The target is the FeeM-type catalytic core domain of an N-acyl amino acid synthase family protein from Bacillaceae. Its binding site spans several helices and neighboring loops, mixing greasy side chains with many lysines.

Target sequence: MLEVKILETEEEKNELYSMRYKIFVDQEKSVPAENYKDGLLKDQSDEHAYQIGCYEGHLLVGFMTLIVKQEDELLEVEKTHNLAPKEGENCAEVMRLVVLDTPFTSTISMKGKVMNLLFDKVKDIIISEKITHLLLQSREKSKKIYEKIGFSQIGDFKLYRGKSYQCPMKLDVMKVSEKVVNVSEYI

The starting point was an 86-residue helical minibinder with a long loop between its second and third helices.

Starting binder: DDESLEKAEELLEELADALGEENPEEKEKLFDEFLDALAKSSNKEIDFNFYDIDGDDKSEEKKLFLKAIIINIQFSLKIIAKKLRQ

Computed backbone of the complex, before any changes:
């Protein structure tokens, strides 16, 4: 039975950071290893992040991170792309969405169930934190998918961590929710 | 099999209709039915990397899945916006 939760203990979070390392440093090679010698992909922005994990029993099968903008700390996307906070906007950055390949998640259907649970938990956090704008970084290949969701590119592509070109994208929740979108026409 | 894939396409259209009607109970039912139909249509392991999604991928199963995920996210955005207005 699948369960989704906000990770609260250091043990839970370290498991997530270890799996991030395996995916982004070891497999994808989109994050250089040199600053993560303990095998945990953990950055300062994680200090105030919601770490969201999905479990089959005790097995971590998926995860993602939501970082609510703090007054005295820039988001990763803001640092990378020299963005400044905008008055009246309550921003959060979404990042590091992973659905792991396990015997339970071997099909696209099971991966979809995991993603739905993660996104539903993120929705609850966005509501409770009263987030009005979402930010993320996108590779060129993924950009049109985020555009169909309702994100807009707000800056040029820049080399992220020496490994991949990504552009900043932003979504205005209230503005996007007013649109009627026929997904079958645009995919 | 082709019958299950065609059923997944029908459910995707119903899911889009539920979005336009802002019917979240119907959305949850339809999304589950869609995933079941998609699972029956595939007889092989599908490599899907959510942190490096290729918008030009030609796999029919991946295209249908991405459409459903986009609709599901748009549903959530409408719910969030409704709550923020309160």
């Amino acid at each position: 039975m699948l369960e989704v939760k906000i990770l609260e203990t250091e043990e839970e979070k370290n498991e997530l950071y270890s799996m991030r390392y395996k995916i982004f440093v070891d497999q994808e090679k989109s994050v250089p290893a040199e600053n993560y010698k303990d095998g945990l992909l953990k950055d300062q922005s994680d200090e105030h992040a919601y770490q969201i994990g999905c479990y089959e029993g005790h097995l971590l099968v998926g995860f993602m991170t939501l970082i609510v903008k703090q007054e005295d700390e820039l988001l990763e996307v803001e640092k990378t792309h020299n963005l400044a906070p905008k008055e009246g906007e309550n921003c959060a950055e979404v990042m590091r969405l992973v659905v792991l390949d396990t015997p339970f998640t071997s099909t696209i259907s099971m991966k979809g169930k995991v993603m739905n649970l993660l996104f539903d938990k993120v929705k609850d956090i966005i509501i409770s934190e009263k987030i009005t704008h979402l930010l993320l970084q996108s590779r060129e290949k993924s950009k049109k998918i985020y555009e169909k969701i309702g994100f807009s590119q707000i800056g040029d592509f820049k080399l992220y961590r020496g490994k991949s070109y990504q552009c900043p994208m932003k979504l205005d929740v209230m503005k996007v929710s007013e649109k009627v979108v026929n997904v079958s026409e645009y995919i | 099999d082709d019958e299950s894939l065609e059923k997944a396409e029908e459910l995707l259209e119903e899911l889009a209709d539920a979005l336009g009607e802002e019917n979240p109970e119907e959305k949850e039912k339809l999304f589950d039915e869609f995933l079941d139909a998609l699972a029956k249509s595939s007889n092989k392991e599908i490599d899907f990397n959510f942190y490096d999604i290729d918008g030009d991928d030609k796999s029919e199963e991946k295209k249908l899945f991405l459409k459903a995920i986009i609709i599901n996210i748009q549903f959530s955005l409408k719910i969030i916006a409704k709550k923020l207005r309160q």

All structures and outcomes here were computed by a prediction model, and real binding may differ. Each design was made from the best one so far, called the template, and compared with it. Substitutions are always in the binder.

## Design 1: L35F/Y51R/I80E

L35 rested on target S109, G112 and K113, Y51 on target I23, F24, E28 and V98, and I80 on target K123, I126, I127 and V173. The trio was predicted to be strongly detrimental. R51 added a salt bridge to target E28, but F35 lost target K113 and E80 held no steady contact. Putting a charge against a largely hydrophobic patch probably contributed.

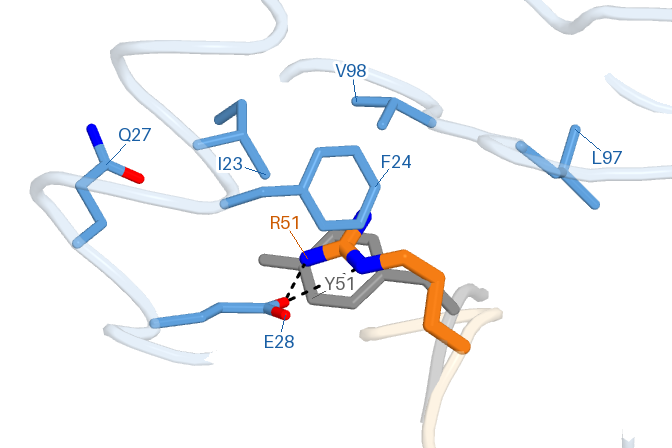
Y51R near target I23, F24, E28 and V98, with the old side chain gray, the new one orange and target residues blue. In every panel, a dashed line is a polar contact in that particular model; the text follows the consensus of the predictions, so the two can differ.

## Design 2: A39R/E61M/I73V

A39 and E61 grazed target S109 and I108, respectively, while I73 packed against target F119 and I149. In the model, these changes seemed to hurt binding. R39 reached target S109, and the other two kept their partners. Valine may fill the space at 73 less well, though the contacts gave no clear explanation.

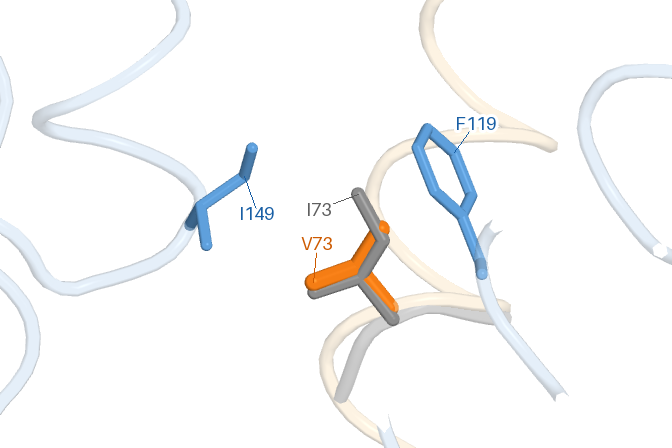
I73V beside target F119 and I149.

## Design 3: L35A/D54E

L35 lay on the target helix carrying G112, and D54 on target K141. The predicted outcome was a heavy loss. The model could not place this binder confidently, leaving no contacts to interpret. Alanine may have removed useful packing, but D54E could also have been responsible.

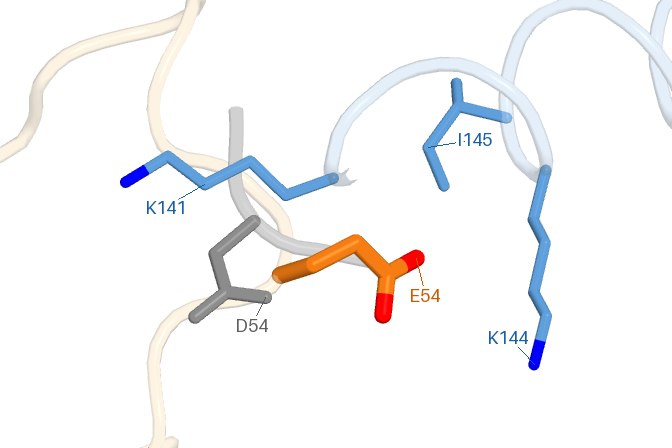
D54E with target K141, K144 and I145.

## Design 4: N43K/K67Y

N43, in the loop, had no stable partner, while K67, in the third helix, touched target V183 and I187. We'd expect this variant to bind more strongly, and it became the template. K43 stayed unengaged, but Y67 packed against target K148, V181 and Y186, and binder K63 and L64 also reached that tyrosine. An aromatic ring plausibly suited this greasy end of the target better than lysine.

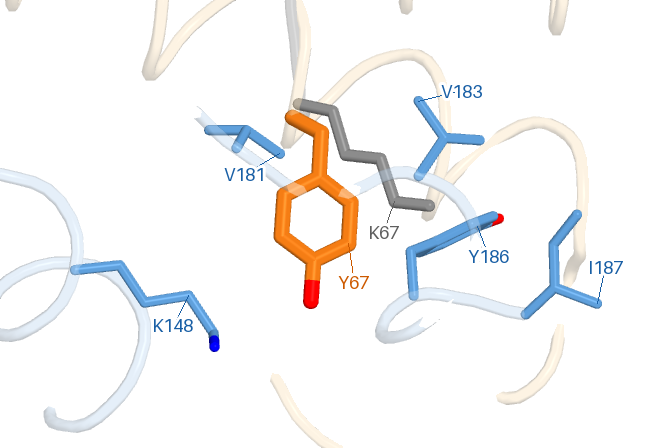
K67Y among target K148, V181, V183, Y186 and I187.

## Design 5: F31A/D54N/L84F

F31 leaned on target N116, D54 brushed target K141, and L84 met target K130 and M174. Predicted binding worsened sharply. No reliable arrangement of the complex emerged, so losing the ring at 31, losing the charge at 54 and adding bulk at 84 all remained suspects.

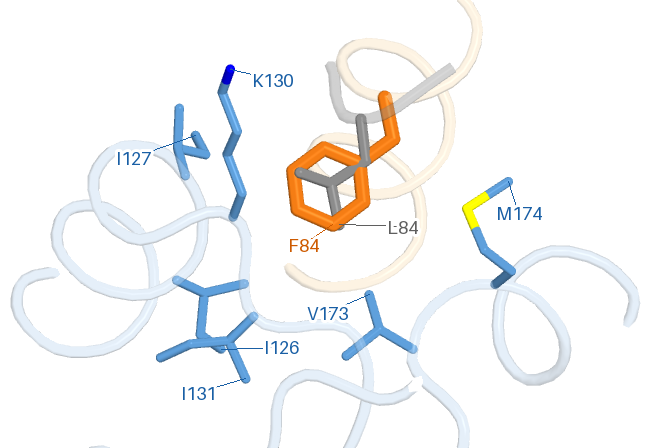
L84F near target I126, I127, K130 and M174.

## Design 6: I53D/I73M

I53 packed on target I145 and hydrogen-bonded through its backbone to target S142, while I73 sat against target F119 and I149. The pair was highly detrimental in the prediction. M73 kept its partners, but D53 traded both of its own for target K141, and binder Y51 left target I23 and F24. The loop may have lost a hydrophobic anchor.

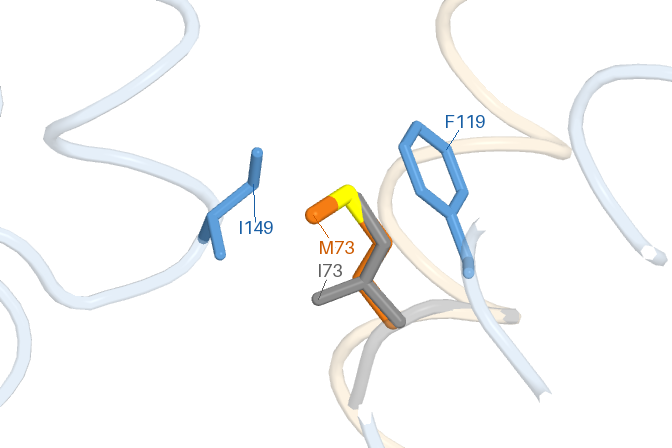
I73M against target F119 and I149.

## Design 7: I46G/Y51D/G55Y/I80V

I46 touched target I108, and Y51 covered the patch around target F24 while pairing backbones with target L97. G55 bonded to target K141 and K144, and I80 sat by target I126 and I127. Together the substitutions seemed to help modelled binding, and all four were carried forward.

G46 made a backbone hydrogen bond to target K111, D51 bonded to target S142 and Y146, and V80 kept isoleucine's partners. Y55 added packing on target K144, I145 and K148. Binder F50 now paired with target L97, suggesting that the loop had shifted into a better fit, although no single substitution could be credited.

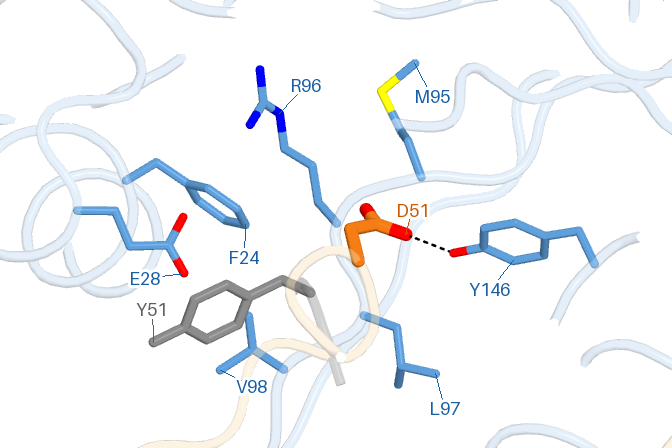
Y51D with target F24, E28, L97, V98 and Y146.

## Design 8: E45S/F50M/L84Y

E45 bonded to target S106 and K111, F50 packed on target L97, M115, I145 and Y146, and L84 on target K130 and M174. The computed result was a wash, so the template stayed. S45 preserved the backbone bonds, M50 lost target M115 and I145, and Y84 hydrogen-bonded to the backbone of target I126 and I131. Gains and losses may have canceled.

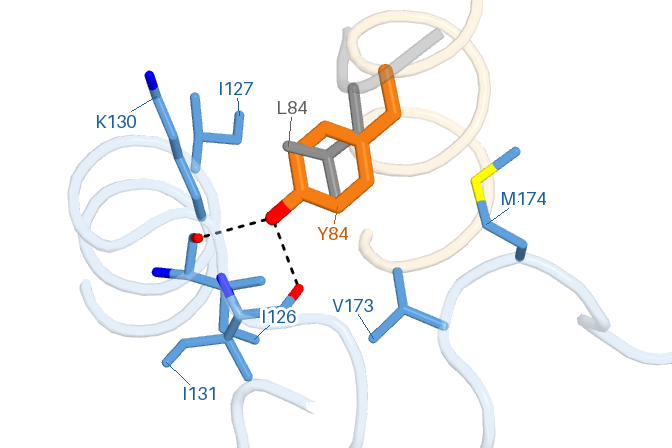
L84Y near target I126, K130, I131, V173 and M174.

## Design 9: D47E/N49H/K78L

D47 formed a salt bridge with target K22 and hydrogen bonds with target Q27 and D101. N49 bonded to target E28, and K78 touched target S177. We'd expect weaker binding from this variant. L78 added target V176, but E47 and H49 lost all those polar links, the likelier source of the decline.

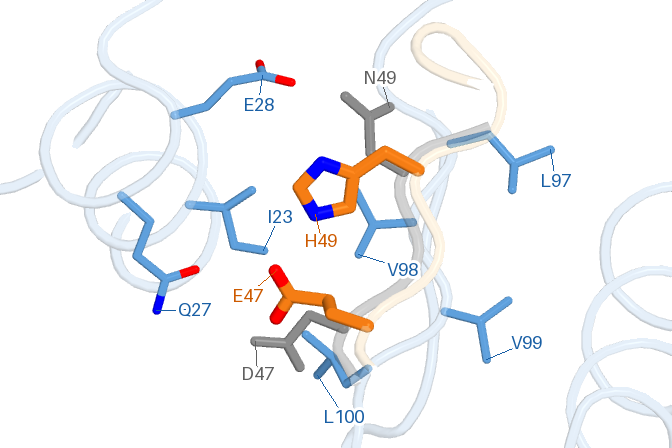
D47E and N49H near target I23, Q27, E28, V98 and L100.

## Design 10: G46E/I69L/Q74W/L84I

G46 bonded to target K111, and I69 packed on target M115 and F119. Q74 bonded to target K148's backbone, and L84 touched target K130 and M174. The model's verdict was much worse binding. E46 kept its bond and W74 reached target I149 and Y186, but L69 lost target F119 and I84 lost target K130. Shape seemed to matter even between isomers, though any of the four could have contributed.

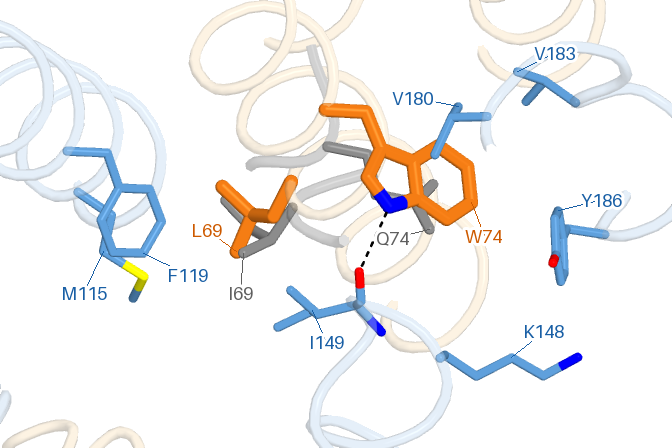
Q74W and I69L with target M115, F119, K148, I149 and Y186.

## Design 11: L19F/L77I

L19, in the first helix, touched target V181, and L77 met target L171 and V176. These substitutions were predicted to be neutral and were not kept. F19 moved to target V180, and I77 retained only target L171. Both spots apparently tolerated another hydrophobic shape.

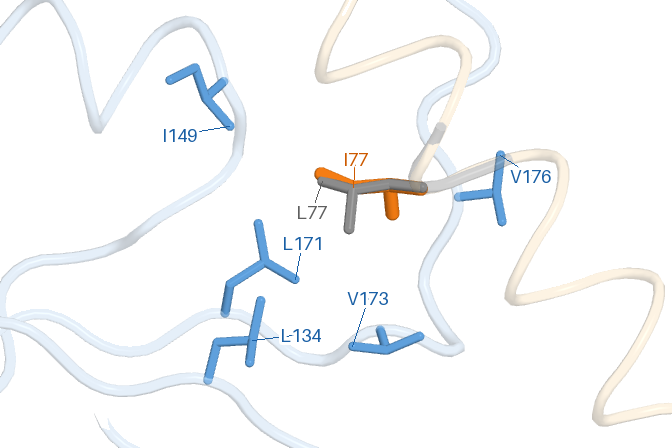
L77I near target L171, V173 and V176.

## Design 12: G20K/F50M/K78L

G20 had no lasting contact, F50 lay between target L97, M115, I145 and Y146, and K78 touched target S177. This combination appeared to help in the model and became the template. K20 grazed target V180, M50 held target L97 and Y146, and L78 added target V176.

Leucine plausibly suited that valine, and replacing glycine may have steadied the first helix. F50M and K78L had each appeared in a rejected design, a reminder that a group's result says little about any one member.

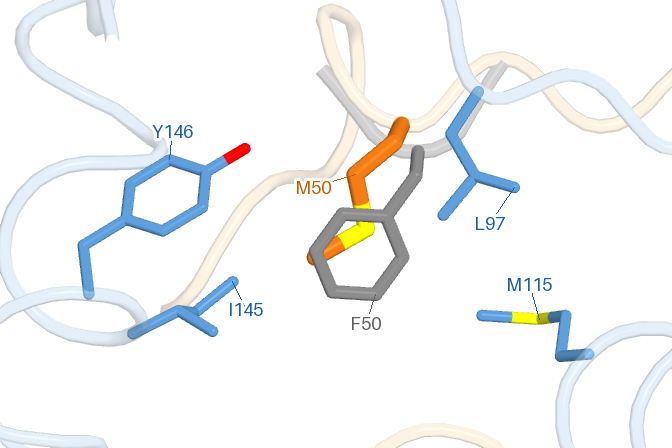
F50M among target L97, M115, I145 and Y146.

## Design 13: D47N/D57N

D47 held its polar links to target K22, Q27 and D101, while D57 had no regular partner. The predicted outcome was about even, leaving the template in place. N47 gave up the salt bridge but kept both hydrogen bonds, suggesting that its charge was dispensable. N57 remained unengaged.

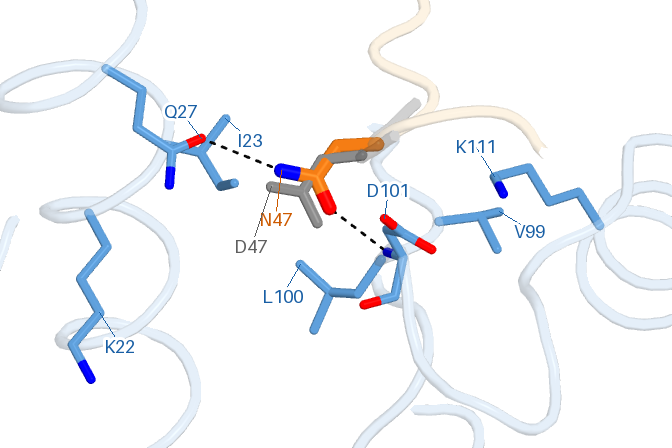
D47N beside target K22, Q27 and D101.

## Design 14: F31N/D47N/L84Y

F31 rested on target N116, D47 bridged to target K22, and L84 touched target K130 and M174. We'd expect this design to bind less well than the template. N31 hardly reached target N116, and binder K27, E28 and N72 all lost their hydrogen bonds to it. Since D47N and L84Y had appeared in neutral designs, F31N was the likeliest cause. The ring may have supported that polar cluster.

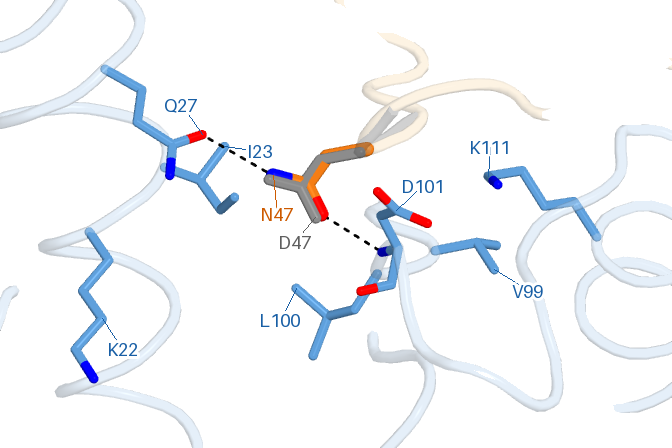
D47N with target K22, I23, Q27 and L100.

## Design 15: A39E/D47N

A39 only skimmed target S109, and D47 paired with target K22. Predicted binding held steady, and the template was retained. N47 again lost only the salt bridge, while E39 hydrogen-bonded to target T107 and S109. Such bonds may do little more than replace those to water.

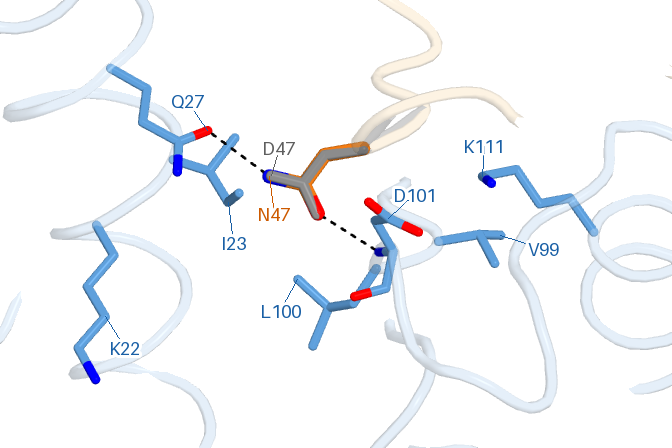
D47N near target K22, Q27, L100 and D101.

## Design 16: E45L/F48L/L77S/L84I

E45 made backbone bonds to target S106 and K111, and F48 packed on target V99, K111 and M115. L77 met target L171 and V176, and L84 met target K130 and M174. The set was computed to be very detrimental. L45 traded its bonds for packing, L48 lost target M115, S77 made only glancing contact, and I84 lost target K130. Both loop and helix probably loosened.

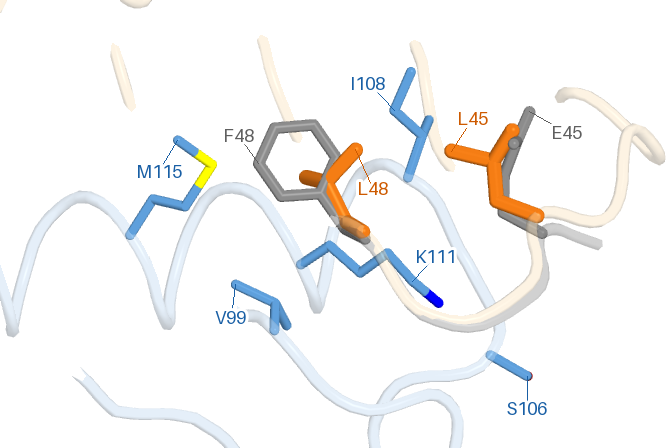
F48L and E45L near target V99, S106, I108, K111 and M115.

## Design 17: D47Q/V80Y

D47 linked target K22, Q27 and D101, and V80 nestled against target K123, I126, I127 and V173. The changes seemed to hurt predicted binding. Of those polar links, Q47 kept only target Q27. Y80 gained bonds to the target backbone but lost target K123. Both side chains may have been too long for their places.

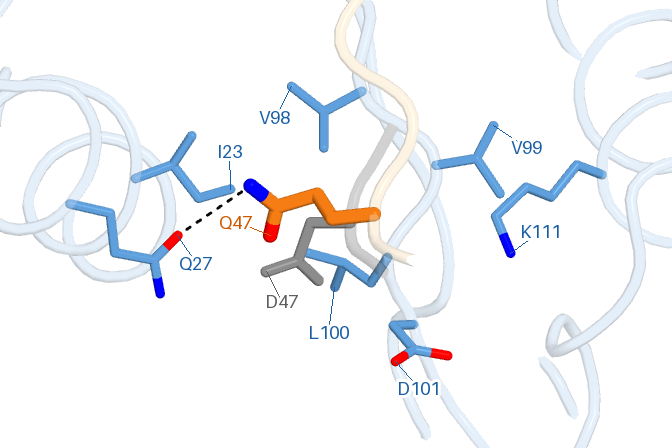
D47Q with target I23, Q27, V98 and D101.

## The final binder

Design 12 was the best overall, with a confidently modelled interface and a far better predicted outcome than the start. It carried G20K/N43K/I46G/F50M/Y51D/G55Y/K67Y/K78L/I80V.

Final binder: DDESLEKAEELLEELADALKEENPEEKEKLFDEFLDALAKSSKKEGDFNMDDIDYDDKSEEKKLFLYAIIINIQFSLLIVAKKLRQ

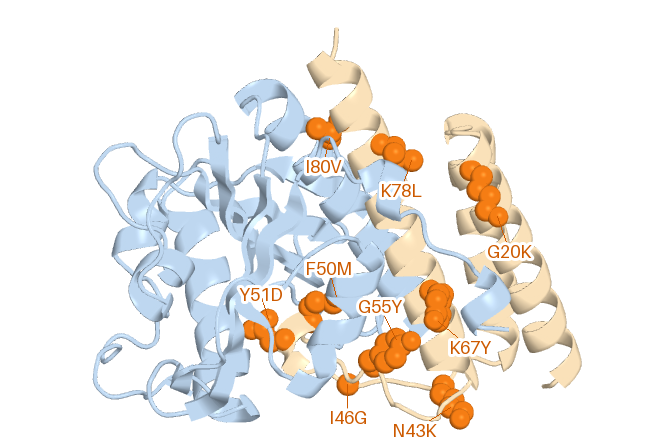
The final complex, with the target pale blue, the binder pale orange and side chains that differ from the start as orange spheres.

## What this target wants

Although substitutions were always tested in groups, the predictions favor a hydrophobic third helix. That means isoleucine at 69 and 73 against target F119, leucine or isoleucine at 77, and valine or isoleucine at 80. Tyrosine at 67 and leucine at 78 appear to suit the target's C-terminal stretch, and 84 accepts leucine or tyrosine. On the second helix, they favor keeping F31 and L35.

In the loop, they favor backbone pairing with target S106, V99, L97 and K141, alongside packing from binder F48, M50, I53 and Y55. Position 47 appears to want a short polar side chain, aspartate or asparagine.

The predictions argue against charge at 53 or 80, a bulky ring at 80, longer side chains at 47, and shrinking 31, 35 or 77. Binder D54 is safest left alone, since both designs that changed it could not be placed confidently.